Interviewer: The target is a DNA alkylation repair enzyme from Marinilabilia: MKFFTVQPEIDRQIESVMRRIRNLKDGETADLMKESGARYRQNYGVSVVYLRKIAGDFPKSEALASRLWAREIRETMILATMLVDFESLPEESLNEWGQMLHTIELSEQIGRNLLSGEKVSPQFLIDWLRSEQVYAKYAAAMGIGWRLRLVGGDSFSELPDLMDEFRAMASDPQMMRAAGFALKMAGRYSSFKELIFNSVKEWTKDDNVCISETGKDVVFELEAFM

The starting binder is a nanobody, numbered sequentially along its chain: QVQLVESGGGLVQAGGSLRLSCAASGRTLRLDAMGWFRQAQGKEREFVATINLRDGLTYYTNSVKGRFTISRDDATNTVYLQMNSLKPEDTAIYYCAANWLFFLSFFEEFLDEDYWGQGTQVTVSS

The predicted pose of the binder on its target:
Amino acid sequence: MKFFTVQPEIDRQIESVMRRIRNLKDGETADLMKESGARYRQNYGVSVVYLRKIAGDFPKSEALASRLWAREIRETMILATMLVDFESLPEESLNEWGQMLHTIELSEQIGRNLLSGEKVSPQFLIDWLRSEQVYAKYAAAMGIGWRLRLVGGDSFSELPDLMDEFRAMASDPQMMRAAGFALKMAGRYSSFKELIFNSVKEWTKDDNVCISETGKDVVFELEAFM
Amino acid sequence: QVQLVESGGGLVQAGGSLRLSCAASGRTLRLDAMGWFRQAQGKEREFVATINLRDGLTYYTNSVKGRFTISRDDATNTVYLQMNSLKPEDTAIYYCAANWLFFLSFFEEFLDEDYWGQGTQVTVSS
């Protein structure tokens, strides 16, 4: 297909997506998100459940996803994470998306929908986990946790080498829940369970309340599966 | 290791009310959220309402806003769904669910491996 044929198809798809978002607009929900700290340039309040249904009606396409991301609307950015596979985006483009992350919600969505894929290189996730961008670190931890949950314990064997990174995240009230999530997902597997349990048990004694509470939370969860 | 038991379902005429209860027992100290989902015959399970157990904020699907109210009693580890102005399309099995990790972007989605009750039938006759 020539470039001009693909352009009209993408324009029709974007217009269709925008119409469905407008038809589902929920100003009350958008206001609640704002009150909880989720700040977007524009927010239609559409539930993620409905966004996932919308995504199911469109083919995965780097061209569509990139244009949806660039619109900087809550709904189109979330849809972009659902409509492209990791291997279809240049790493430079995805790193730019990582720098554009600005809410916990969006970090959770890109982590689950895109970064959890089994074709995502472990080094890519490690690089984001080690970045100075809080939301990219959050997204990487979410991606690791979801990958372990959805693909299996073998899908991220590098996790034991990252305990210092997770501890650093656990010291920060903005990131502690993402670190806790990744550790809980890993700790369900026998290959990681003892190492994680022994490490986070020491965290429960830490003077930093965020670290100690994260440790207690992970220990509590792991004991439920013992 | 959390058990959820629903009650309060039954048959009711359109325009009527029911109150569903969900009692949680077991290792409940770290639960972050509880919610109600429903499944009509031949349809997929759908979100109805969620309450964040840490801050008390509540969330509803659009079709029940203004008619249904989710609330909790911390003393009894029980969550309620007050259903007013019931319609035949509200007929479904109502499931209580709970999870240990509540995220803002997932308030409408509980996983199959989260905690689920057995369900209670609500039937609304015309």

Designer: Every structure and effect here is computed by structure prediction, not measured.

Interviewer: How should Arg27Pro+Arg30Tyr rank against the starting binder?

Designer: Far below it in predicted binding. Both arginines lie against target Phe220, forming salt bridges to target Glu223 and Glu213 respectively. Losing these may matter, but the variant cannot be placed reliably, so its contacts are unknown.

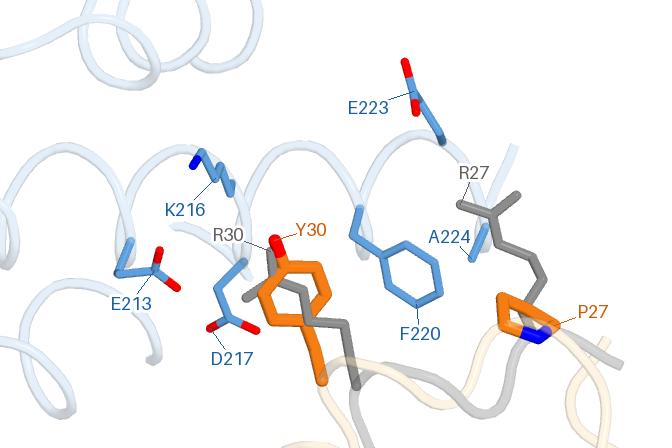
Arg27Pro+Arg30Tyr near target Glu213, Phe220 and Glu223, with old side chains gray, new ones orange and target residues blue. Each close-up shows one of several predicted models, with close polar atoms joined by dashes; the discussion ignores those that don't recur across predictions.

Interviewer: Is Phe107Pro+Leu111Phe+Glu113Asp likely to reinforce the interaction?

Designer: Yes, the prediction is stronger binding, making this the current lead. Pro107 touches target Val48, where phenylalanine had no stable contact. Phe111 keeps target Trp146 and adds Arg149, while Asp113 pairs with target Arg188 as well as Arg149. No single edit can take the credit.

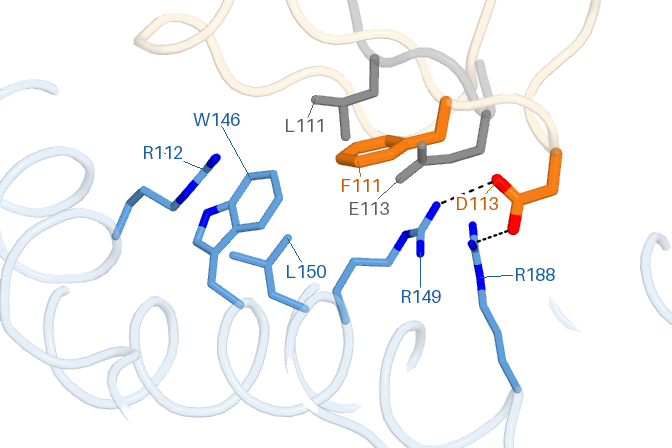
Leu111Phe+Glu113Asp near target Trp146, Arg149 and Arg188.

Interviewer: What is the net effect of adding Trp100Ser+Leu104Glu?

Designer: A predicted gain in binding, so both join the current lead. Ser100 trades packing against target Phe220 and Ala224 for a hydrogen bond to Glu221. Glu104 replaces a scarcely engaged leucine and pairs with target Arg177, which binder Asp32 releases. Polar groups may suit these charged surroundings.

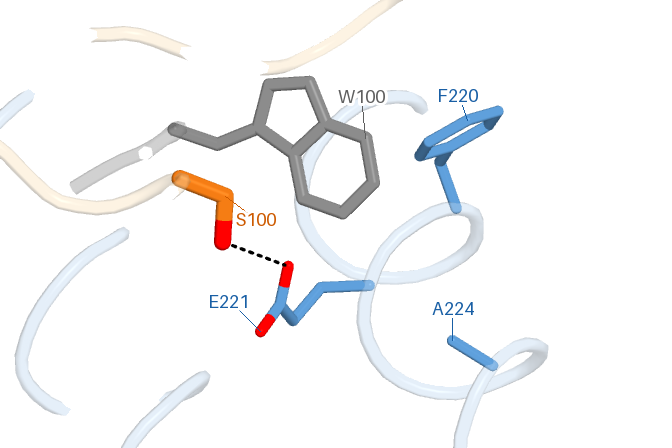
Trp100Ser near target Phe220, Glu221 and Ala224.

Interviewer: Would dropping Arg30His+Leu101Met mean missing a better binder?

Designer: No, predicted binding is about the same. His30 keeps target Phe220 without the salt bridge to Asp217, and Met101 exchanges target Met185 for Phe181. The current lead stays.

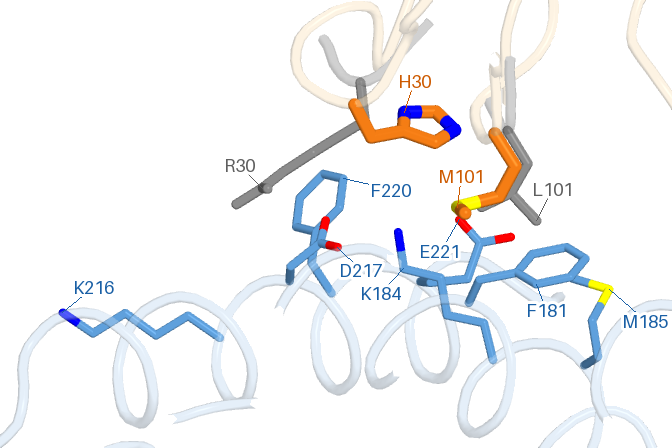
Arg30His+Leu101Met near target Phe181, Met185, Asp217 and Phe220.

Interviewer: Does Phe103Tyr+Phe106Asn outperform the current lead?

Designer: No, they are predicted to perform alike. Tyr103 preserves the ring's packing and adds a hydrogen bond to the backbone of target Arg177. Asn106 packs less widely but hydrogen-bonds to target Arg112, so gains and losses may cancel.

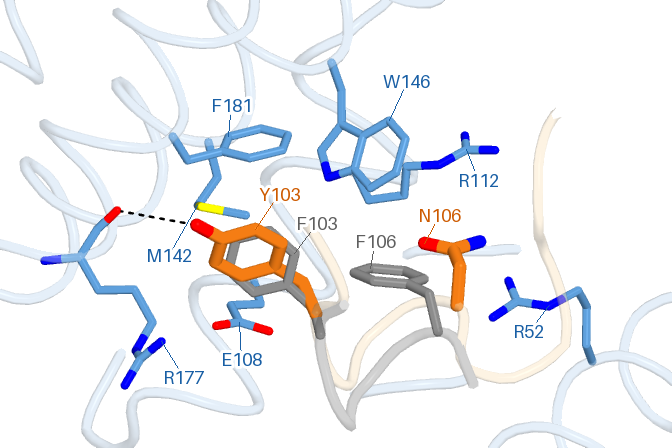
Phe103Tyr+Phe106Asn near target Arg112, Met142 and Arg177.

Interviewer: Is Ser105Leu+Glu108Asp predicted to bind more strongly?

Designer: No, it is expected to bind far more weakly. Leu105 cannot make serine's side-chain hydrogen bond to target Glu108. The binder's shorter Asp108 still pairs with target Arg52 but loses Val49. Either loss could contribute.

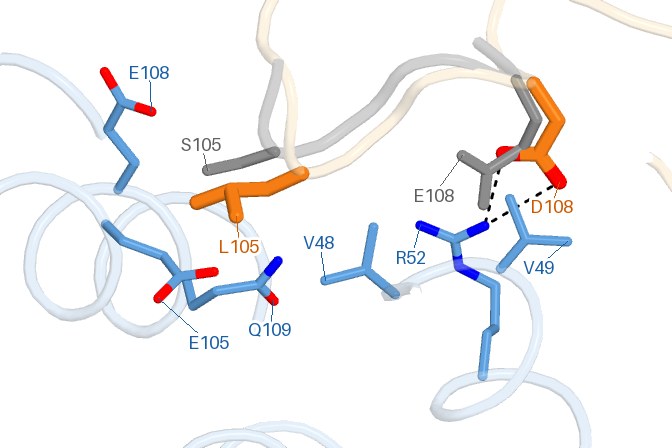
Ser105Leu+Glu108Asp near target Val49, Arg52 and Glu108.

Interviewer: Where does Phe111Ile+Asp113His rank against the current lead?

Designer: Below it in predicted binding. Ile111 loses target Trp146, and His113 merely rests against target Arg188, giving up the salt bridges to it and Arg149. This patch seems to prefer a ring and an acid.

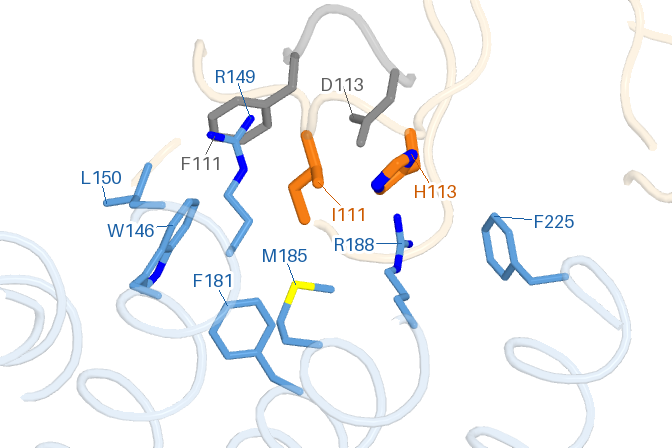
Phe111Ile+Asp113His near target Trp146, Arg149 and Arg188.

Interviewer: Is Arg30Ser+Phe102Trp likely to strengthen the interaction?

Designer: No, modelled binding stays about level. Ser30 retains target Phe220 but loses Asp217. Trp102 keeps the hydrogen bond to target Arg177, which uses the binder's backbone and may depend little on the ring.

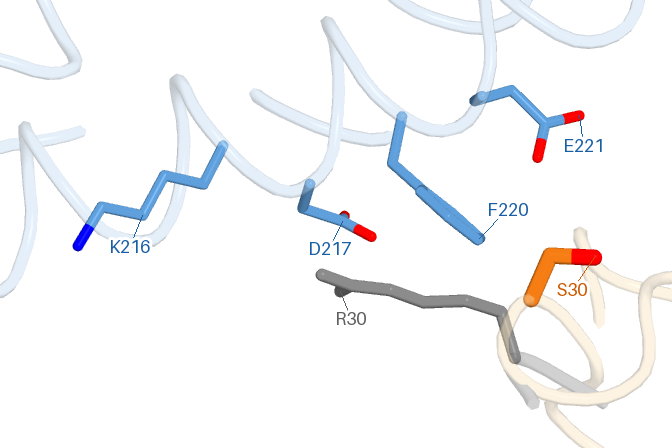
Arg30Ser near target Asp217 and Phe220.

Interviewer: What is the net effect of Ser100Ala+Asp113Tyr?

Designer: A predicted loss in binding. Ala100 lacks the hydroxyl that bonds to target Glu221, and uncharged Tyr113 gives up target Arg149 and Arg188 without finding another lasting partner.

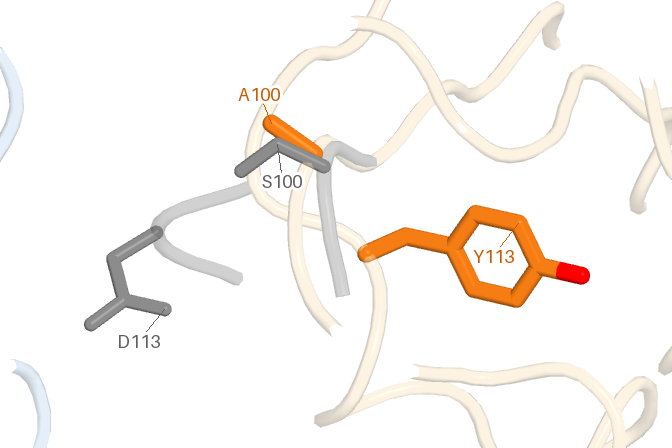
Ser100Ala+Asp113Tyr, with the old binder laid onto the new pose.

Interviewer: Would skipping Arg27Val+Leu101Arg+Pro107Leu mean missing a better binder?

Designer: No, predicted binding declines sharply. Val27 loses target Phe220, and Leu107 loses target Val48 and Val49. Arg101 also brings positive charge near target Arg149, possibly adding repulsion.

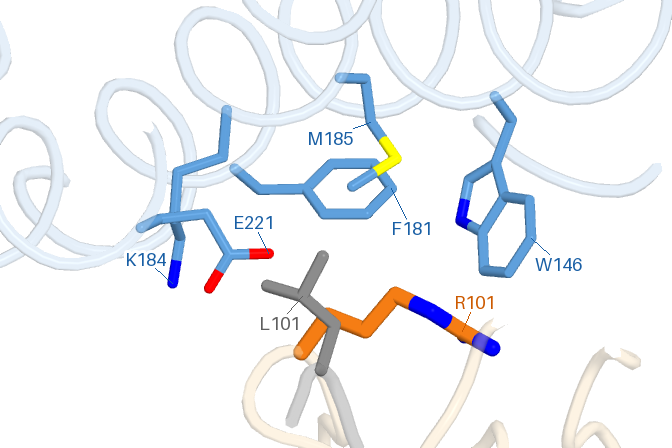
Leu101Arg near target Phe181, Lys184 and Met185.

Interviewer: Does Phe102Trp+Phe103Trp+Ser105Lys outperform the current lead?

Designer: No, it is predicted to underperform by a wide margin. Trp102 only grazes target Arg177, while Trp103 keeps its packing and hydrogen-bonds to target Glu108. Lys105 loses the hydrogen bonds to target Arg52, Glu108 and Gln109, making it a plausible cause.

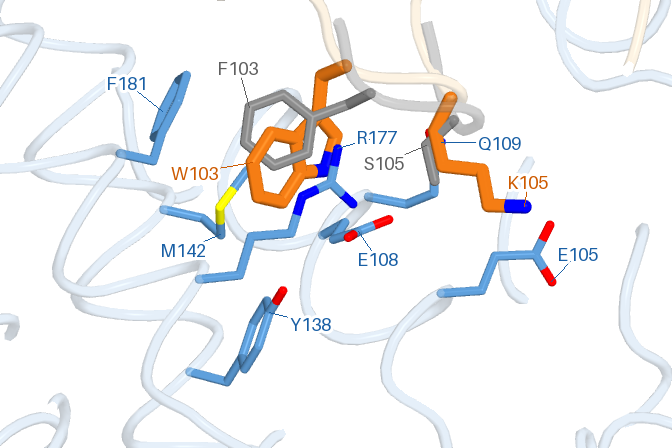
Phe103Trp+Ser105Lys near target Glu108, Gln109 and Phe181.

Interviewer: Is Arg30Ser+Phe106Asp expected to bind more strongly?

Designer: No, the prediction is far weaker binding. Ser30 disengages, while Asp106 trades broad packing for salt bridges to target Arg52 and Arg112. Since Ser30 and Asn106 each appear in tolerated variants, I suspect the new negative charge, perhaps because target Glu108 is nearby.

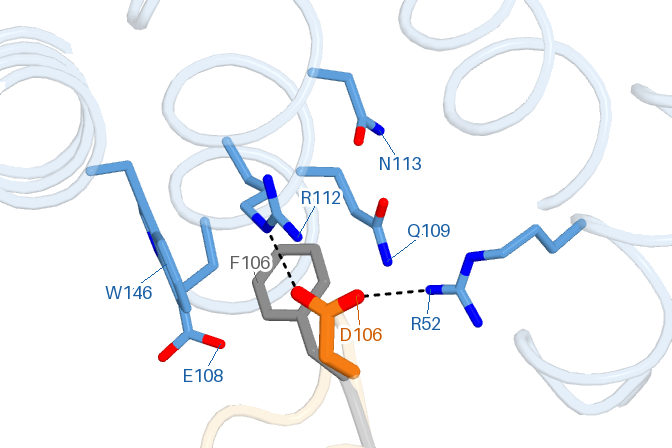
Phe106Asp near target Arg52, Glu108 and Arg112.

Interviewer: How should Asp32Tyr+Phe102Trp be ranked?

Designer: Level with the current lead in predicted binding. Tyr32 hydrogen-bonds to target Asp217, where aspartate had no regular partner, but Trp102 loses the backbone bond to target Arg177.

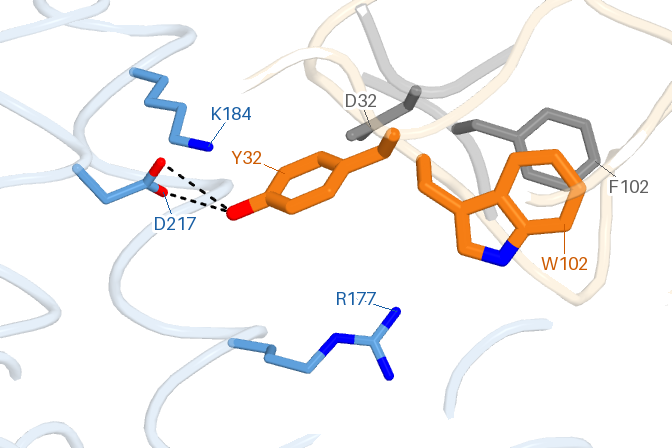
Asp32Tyr+Phe102Trp near target Arg177, Lys184 and Asp217.

Interviewer: Is Leu101Arg+Phe103Val+Ser105Met likely to reinforce the interaction?

Designer: No, it is predicted to undermine it. Val103, probably too small, loses the ring's contacts with target Glu108, Met142, Arg177 and Phe181. Met105 loses the hydrogen bond to target Glu108, and Arg101 keeps only target Met185.

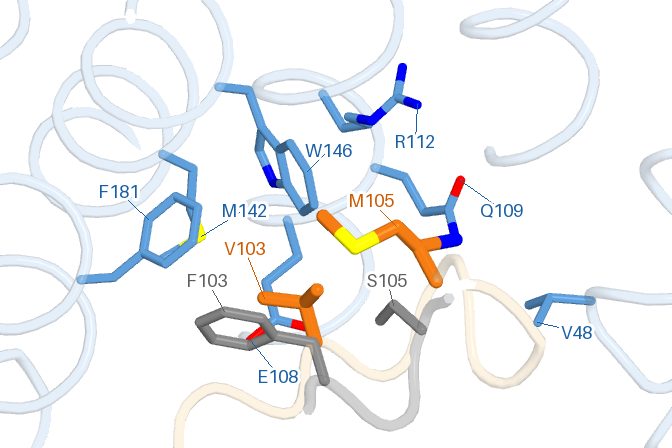
Phe103Val+Ser105Met near target Glu108, Met142 and Phe181.

Interviewer: What does Arg27Tyr+Glu109Val+Asp113Gln do overall?

Designer: It gives a net loss in predicted binding. Tyr27 keeps target Phe220, but removing the acids breaks salt bridges to target Arg112, Arg149 and Arg188. Val109 touching target Trp146 and Gln113 touching target Phe225 apparently cannot compensate.

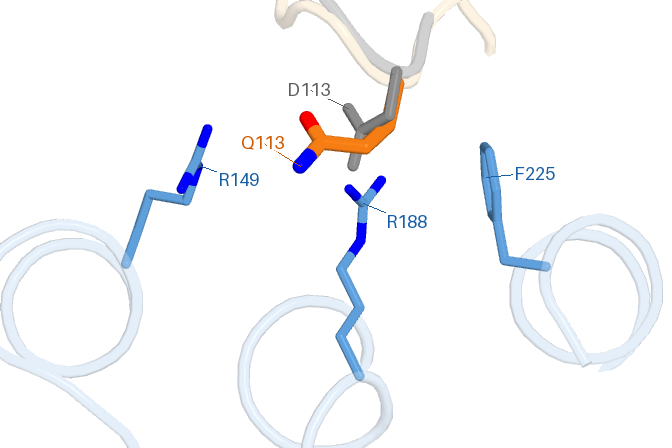
Asp113Gln near target Arg149, Arg188 and Phe225, with the old binder laid onto the new pose.

Interviewer: Would leaving out Arg30Leu+Phe111Glu mean missing a better binder?

Designer: No, computed binding declines. Leu30 keeps target Phe220 but loses Asp217. Glu111 retains target Trp146 and Arg149 and even pairs with Arg112, so local contacts don't readily explain it. Elsewhere, binder Pro107 leaves target Val48 and Val49, suggesting a shifted loop.

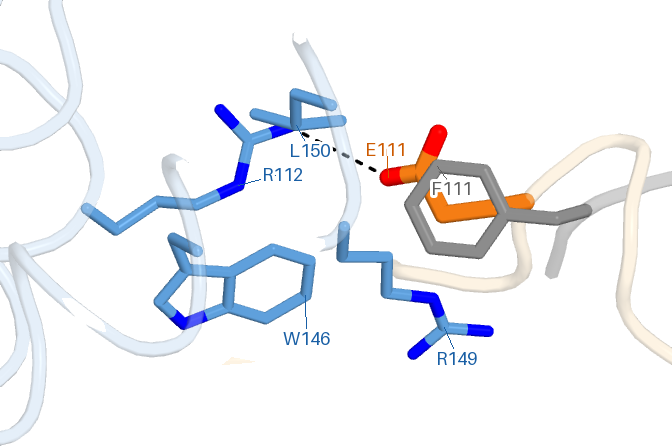
Phe111Glu near target Arg112, Trp146 and Arg149.

Interviewer: Does Asp32Lys+Leu101Phe outperform the current lead?

Designer: Yes, it is predicted to bind better, and both edits are kept. Lys32 gains a salt bridge to target Asp217, despite nearby target Lys184. Phe101 exchanges target Lys184 for Phe181 and keeps Met185, plausible partners for a hydrophobic ring. Binder Phe106 also reaches target Met142 and Trp146. Either edit, or both, may be responsible.

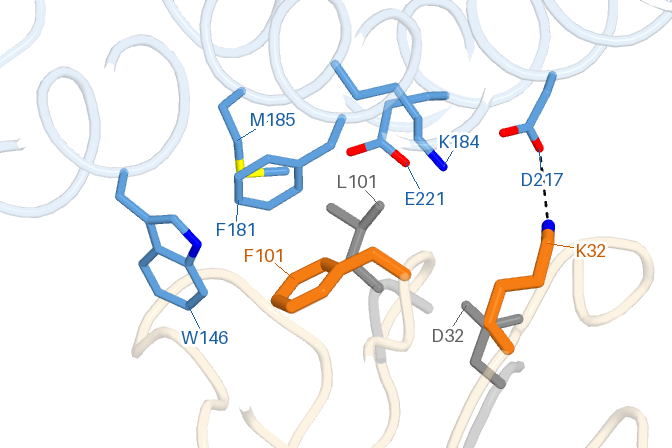
Asp32Lys+Leu101Phe near target Phe181, Lys184, Met185 and Asp217.

Interviewer: Which design is best overall?

Designer: The one carrying Asp32Lys+Trp100Ser+Leu101Phe+Leu104Glu+Phe107Pro+Leu111Phe+Glu113Asp. It has a confidently modelled interface and is predicted to bind far better than the start: QVQLVESGGGLVQAGGSLRLSCAASGRTLRLKAMGWFRQAQGKEREFVATINLRDGLTYYTNSVKGRFTISRDDATNTVYLQMNSLKPEDTAIYYCAANSFFFESFPEEFFDDDYWGQGTQVTVSS

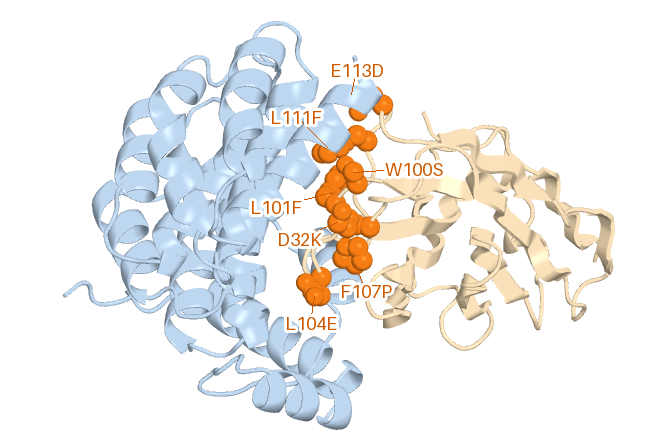
The final complex, with the target pale blue, the binder pale orange and side chains differing from the start as orange spheres.

Interviewer: What does this target want from a binder?

Designer: The predictions favor a CDR3 loop combining rings with well-placed acids, although grouped edits leave individual roles inferred. Aromatics at binder positions 101, 103 and 111 cover target Met142, Trp146, Phe181 and Met185. Acids at binder 104, 108, 109 and 113 meet the target's arginines. Small hydroxyl side chains at binder 100 and 105 bond to target glutamates, and binder Pro107 rests against target Val48. In CDR1, Arg27, Arg30 and Lys32 meet the acidic patch around target Phe220, with position 30 appearing more forgiving.

The predictions disfavor variants that enlarge binder Ser105, remove the ring at 103 or 111, neutralize Asp113, replace Arg27, or put arginine at 101. They also argue against acids at binder 106 and 111, even where these form new salt bridges.